A leucine lies exposed on a helix of the co-chaperone HscB homolog from Aeromonas salmonicida, in the middle of a nonpolar patch bordered by charged side chains and a polar loop. This surface is the target of a 64-residue minibinder. All structures and binding outcomes described here are computed predictions, not measurements.

Target sequence: MNHFELFGLVEGFELDTRKLADTYRQLQTQFHPDRFATAPEREQLVAVQRAAQINDAYTTLKTPLRRAEYLLSLRGTDIRGEQQTLQDTSFLMQQLEWRERLADLKGEADPEGAIKDFRQEIGHDHQLLMQQLTLTLAAGDDLIAADCVRKLKFVDKLLEELERFEDSLFES

Starting binder: GYLLRKLRSLKEQYFALEREIRRAGGVATPAQERRLDELLEQLIEVLTWLREHGDTDDSPFRNQ

Predicted structure:
């Protein structure tokens, strides 16, 4: 039983996020350890294991990038393991430019304004990659979709580091 | 830190070589092609490290 089946969802990248969340709450209630407090120890253990399985499936499906990676794995495409060299030199140079720009934020006269502009630019490219991922998964172009996932992992990490830098501005 | 200096150095080497090729008529020699590929591989390696670990003091590329 795969994660989509566990949640009663049609296998696909697009899914009903409200149904995902509602089903998650229902499964959590059904297998919550408190419901087994007076049960034999082995039944309590099974309940803990089922709760972990439910949590793993939910965290995979609720995050679009993890969902896409999982969906590709079900279709026989693994984006992990040996290095798949990014053959998009333009994307690599964009990543270098963005990494330099992130580092240079410390020297900005208006770092909050620079962060806002930077996040907007990254967000635009992120949206375009997400649109391409959606379209290629729907078309069955799984190798192109896998490339989108690899690129999105670079972009997501950059956004995470930008957020961490922004947070550091308020720690004094 | 060190990883950003490494990236900048690799980027400068890449574009310097690209400019050299362009000035010489735009056809890279086999040695120049190999060097461009090596620079791209090193850039990918550093970027992949940053993706997995962030810019930290424990980088395997560090020599300070």
């Amino acid at each position: 039983m795969n994660h989509f089946e566990l949640f009663g969802l049609v296998e696909g990248f697009e899914l009903d996020t409200r149904k995902l969340a509602d089903t998650y709450r229902q499964l959590q209630t059904q297998f919550h350890p408190d419901r087994f407090a007076t049960a034999p120890e082995r039944e309590q253990l099974v309940a803990v294991q089922r709760a972990a399985q439910i949590n793993d499936a939910y965290t995979t499906l609720k995050t679009p990038l993890r969902r896409a990676e999982y969906l590709l794995s079900l279709r026989g495409t693994d984006i992990r393991g040996e290095q798949q060299t990014l053959q998009d030199t333009s994307f690599l140079m964009q990543q270098l430019e963005w990494r330099e720009r992130l580092a240079d934020l410390k020297g900005e006269a208006d770092p909050e304004g620079a962060i806002k502009d930077f996040r907007q630019e990254i967000g635009h490219d992120h949206q375009l990659l997400m649109q391409q991922l959606t379209l290629t998964l729907a078309a069955g172009d799984d190798l192109i979709a896998a490339d989108c996932v690899r690129k999105l992992k670079f972009v997501d990490k950059l956004l995470e580091e930008l957020e961490r830098f922004e947070d550091s501005l308020f720690e004094s | 830190g060190y990883l950003l200096r490494k990236l900048r150095s690799l980027k400068e080497q890449y574009f310097a070589l690209e400019r050299e090729i362009r000035r010489a008529g735009g056809v890279a020699t086999p040695a120049q092609e190999r060097r461009l590929d090596e620079l791209l591989e090193q850039l990918i390696e550093v970027l992949t490290w940053l993706r997995e670990h962030g810019d930290t003091d424990d980088s395997p590329f560090r020599n300070q």

That leucine, target L96, meets L7 and K11 from the binder's first helix and L43 and L47 from its second. Target L92, M93 and F154 extend the patch, while binder R8 and K11 form salt bridges with target E100. The starting design serves as the first running best.

Round 1 changes I to N at position 44, and predicted affinity decreases. The isoleucine rests on target L92, whereas asparagine turns to the target loop at T85 and L86, hydrogen bonding to the L86 backbone. Here the new bond may not repay the lost nonpolar contact.

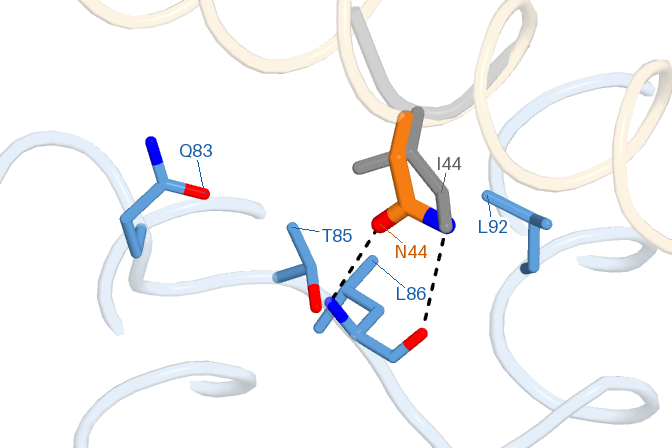
I to N at position 44, with the old side chain gray, the new one orange and target T85, L86 and L92 blue. The close-ups each come from a single predicted structure, whose polar contacts are dashed; only those that persist from model to model count as bonds in the text.

With R to Y at position 8 in round 2, predicted affinity decreases sharply. Arginine pairs with target E100 and D104, salt bridges that tyrosine cannot form. The variant has no reliable modelled placement, so the cause stays uncertain.

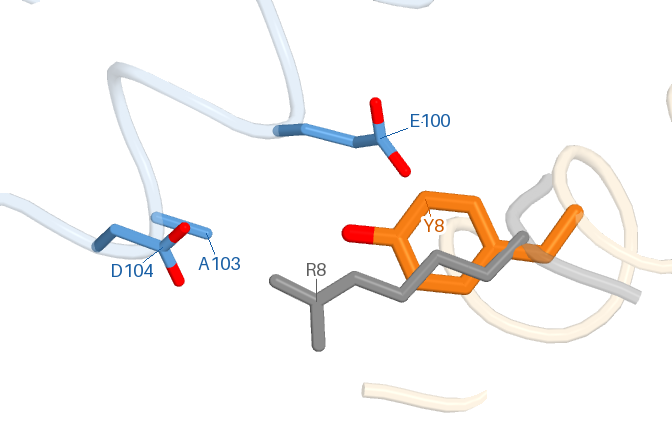
R to Y at position 8, near target E100, A103 and D104.

Round 3, L to Y at position 50, leaves predicted affinity about the same. Either side chain lies against target R99, whose long hydrocarbon stem seems to accept both shapes.

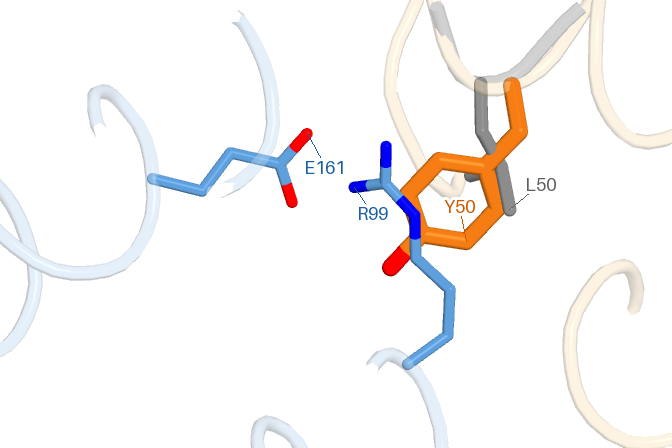
L to Y at position 50, with target R99 and E161.

N to H at position 63, in round 4, also has little effect on predicted affinity. Neither residue at this binder loop position keeps hold of the target. The starting design remains the running best.

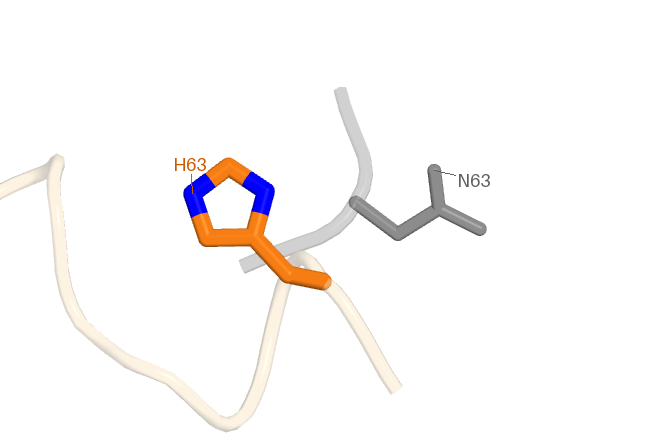
N to H at position 63, with the old binder overlaid on the new pose and no target residue nearby.

Round 5 combines L to T at position 7, D to Q at position 37 and I to N at position 44, and predicted affinity increases. Binder T7 keeps the contact with target L96, and position 37 still has no steady partner. Binder N44 again bonds to the target L86 backbone, this time while retaining target L92. Since the asparagine fares worse alone, context evidently matters, and no single substitution can take the credit. All three enter the running best.

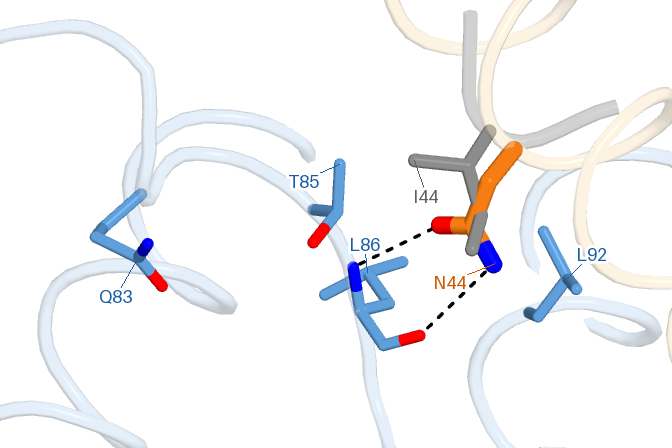
I to N at position 44, among target T85, L86 and L92.

In round 6, L to I at positions 43 and 50 joins R to A at position 51, with predicted affinity essentially unchanged. Binder L43 covers target M93 and L96, but isoleucine only grazes M93. The other two positions keep their partners. Opposing effects could be cancelling, and the set is not kept.

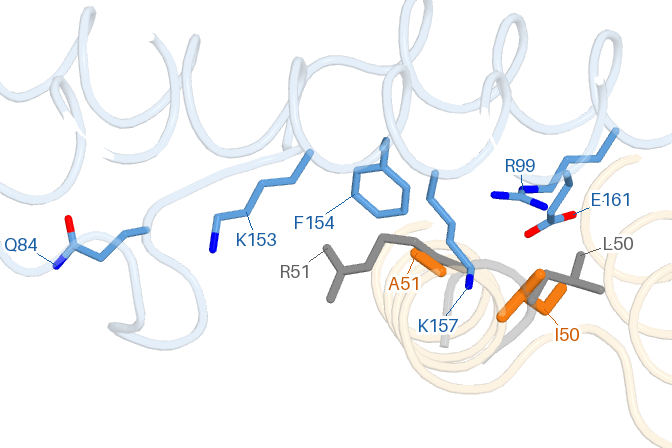
R to A at position 51 and L to I at position 50, near target R99, F154 and K157.

Round 7 brings L to R at position 4, T to H at position 7 and L to I at position 47, and a large decrease in predicted affinity follows. Beforehand, binder L4 lies on target R99 and E100, binder T7 on target L96, and binder L47 among target L92, Q95, L96 and F154. Disturbing this central packing may be costly, but without a trustworthy pose the loss cannot be traced.

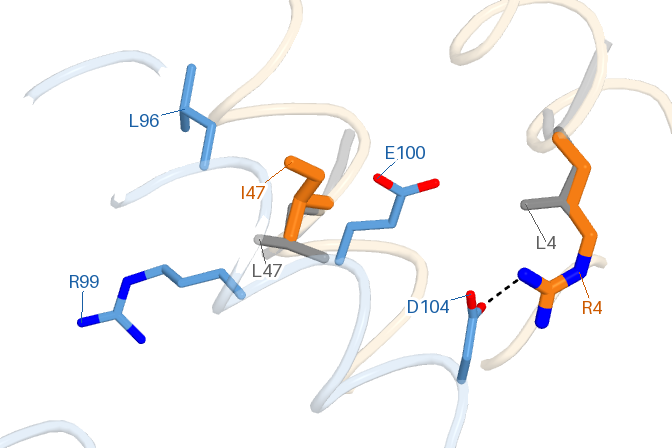
L to I at position 47 and L to R at position 4, with the old binder overlaid on the new pose, near target L96, R99 and E100.

Round 8 applies R to Y at position 8 to the current running best, and predicted affinity decreases. Arginine lies along target E100 and pairs with D104; tyrosine merely brushes E100. Its large, rigid ring may fit this acidic edge poorly.

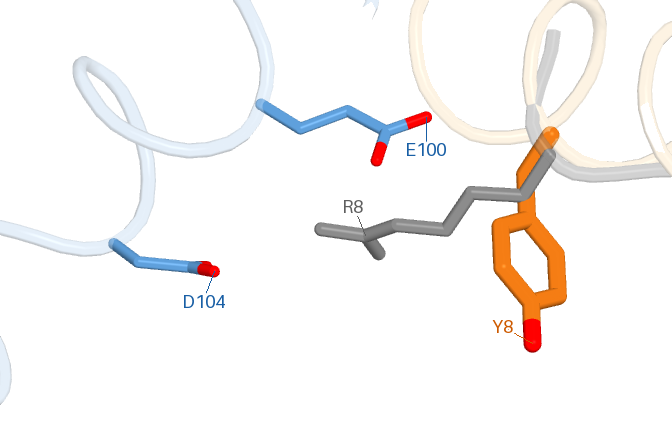
R to Y at position 8, beside target E100 and D104.

After R to H at position 8 in round 9, predicted affinity holds about level. Histidine also gives up the salt bridge and hardly reaches target E100, so lost charge alone seems unlikely to explain the tyrosine result. A new hydrogen bond from the binder D55 backbone to target E161 may compensate. Arginine stays.

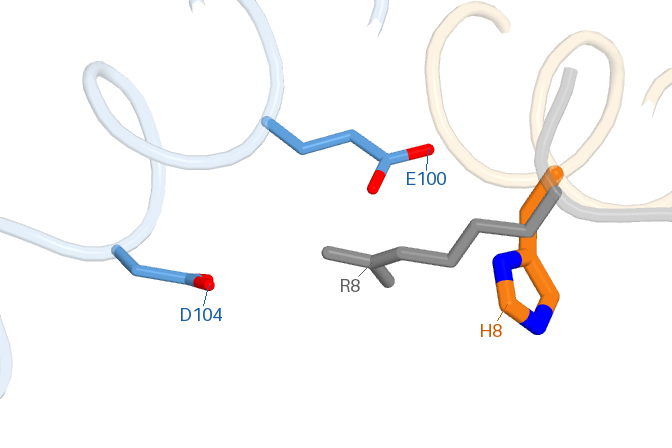
R to H at position 8, beside target E100 and D104.

Round 10 substitutes R to L at position 51, and predicted affinity scarcely moves. Leucine touches target F154 and K157 just as arginine does. Removing a positive charge beside a lysine might help, but binder R8 and K11 lose contacts elsewhere.

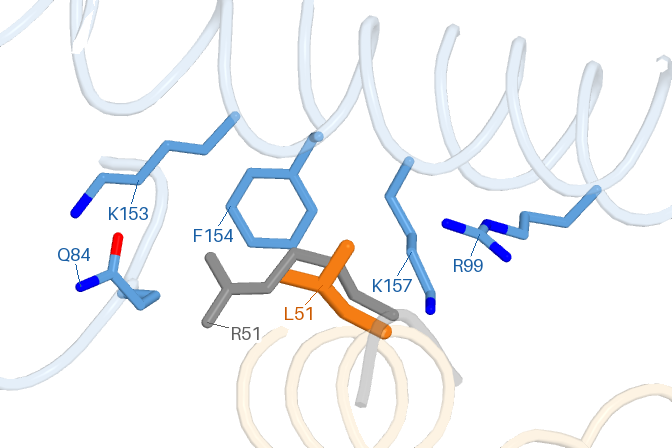
R to L at position 51, facing target K153, F154 and K157.

R to A at position 51, alone in round 11, increases predicted affinity. Alanine keeps the same partners, target F154 and K157, so the contacts do not explain the gain. Given the leucine result, small size may matter along with the absence of charge, and the companion substitutions in round 6 may have masked the benefit. A51 joins the running best.

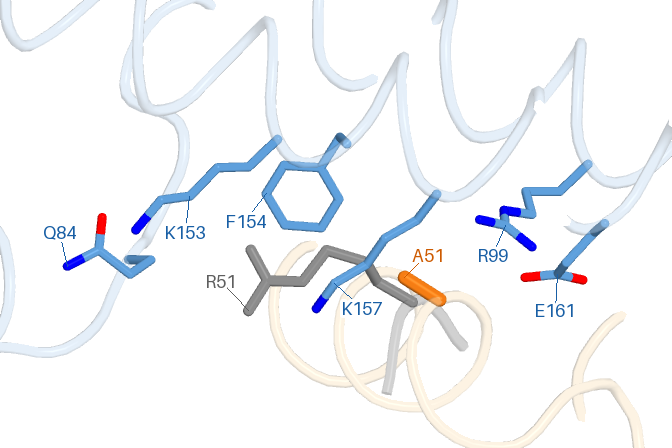
R to A at position 51, facing target K153, F154 and K157.

Round 12 makes T to L at position 48, with no appreciable change in predicted affinity. Threonine only skims target F154, while leucine settles against it and reaches target Q83 and Q84. Broader contact brings no advantage here, and threonine remains.

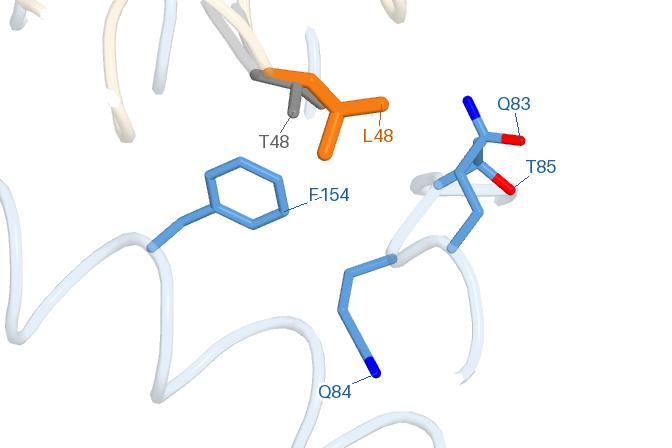
T to L at position 48, with target Q83, Q84 and F154.

For L to K at position 4, in round 13, predicted affinity is again similar. Lysine keeps target E100, leaves R99 and forms a salt bridge with D104. Meanwhile binder K11 loses its bridge to target E100, perhaps making an even trade.

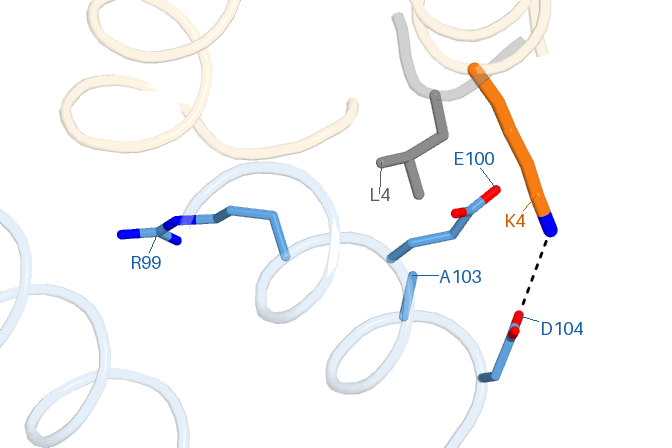
L to K at position 4, near target R99, E100 and D104.

Round 14 changes L to H at position 50, which decreases predicted affinity. Histidine still touches target R99, but the backbone hydrogen bond to that residue disappears. Since tyrosine is tolerated here, as is isoleucine in combination, polarity is a likelier problem than bulk. Leucine is retained.

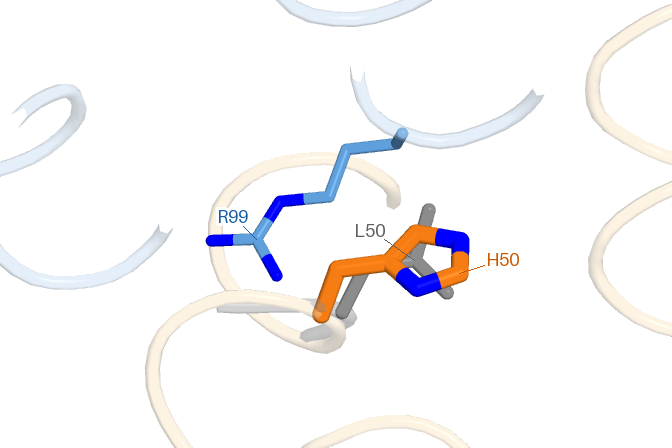
L to H at position 50, beside target R99.

With K to F at position 11 in round 15, predicted affinity increases. Lysine stretches across target M93 and L96 to pair with E100. Phenylalanine gives up that bridge and covers target L92, M93 and L96, suggesting that this spot rewards nonpolar surface more than charge. F11 is carried into the running best.

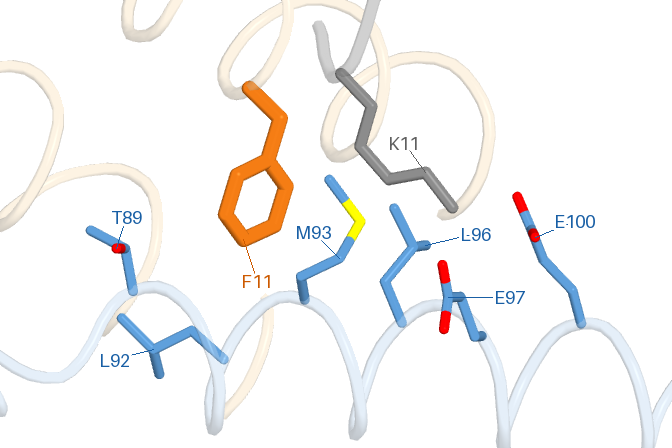
K to F at position 11, with target L92, M93, L96 and E100.

Round 16, F to L at position 11, keeps predicted affinity roughly steady. Leucine covers the same target residues, which suggests that hydrophobic character matters more than an aromatic ring. Phenylalanine stays.

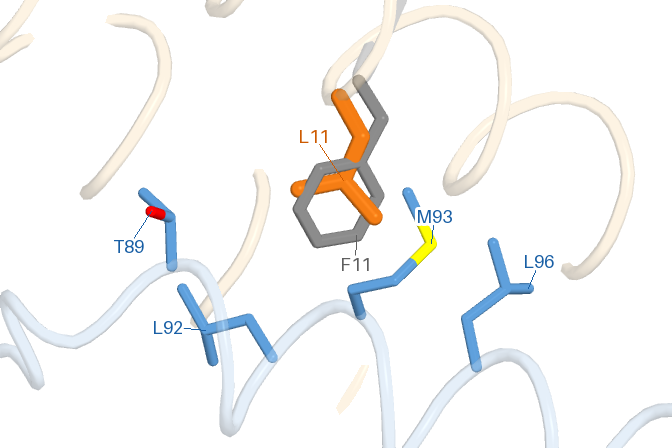
F to L at position 11, with target L92, M93 and L96.

Round 17 groups R to H at position 8, Y to S at position 14 and A to R at position 51, and predicted affinity decreases steeply. The old residues touch target L96 and E100, T89, and F154 and K157, respectively. The variant adopts a different pose, with binder H8 on target H32, binder S14 faintly touching target Y24 and binder R51 on target Q49. The shift cannot be assigned to one substitution, and none is kept.

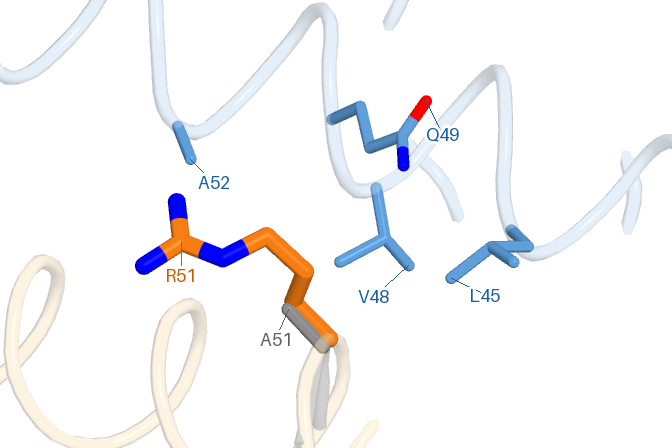
A to R at position 51, with the old binder overlaid on the new pose, near target L45, V48, Q49 and A52.

The best design overall comes from round 15 and carries T7, F11, Q37, N44 and A51. Its predicted affinity is far above that of the start, and its interface is modelled with confidence.

Final binder: GYLLRKTRSLFEQYFALEREIRRAGGVATPAQERRLQELLEQLNEVLTWLAEHGDTDDSPFRNQ

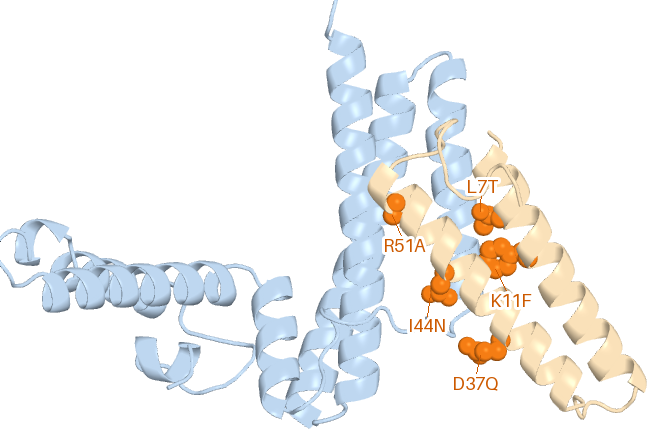
The final complex, with the target pale blue, the binder pale orange and side chains that differ from the start as orange spheres.

The predictions favor a binder that covers target L92, M93, L96 and F154 with mostly nonpolar side chains: phenylalanine or leucine at position 11, supported by binder T7, F15 and L47. Position 51 does best with a small alanine against target F154 and K157. Binder N44 can hydrogen bond to the target loop, though it is favored only in the company of T7 and Q37.

At the charged border, the predictions support arginine at position 8 near target E100, with histidine tolerated, and accept leucine or lysine at position 4. They disfavor tyrosine at position 8 and histidine at position 50, along with the combined substitutions tried at positions 4, 7 and 47 and at positions 8, 14 and 51.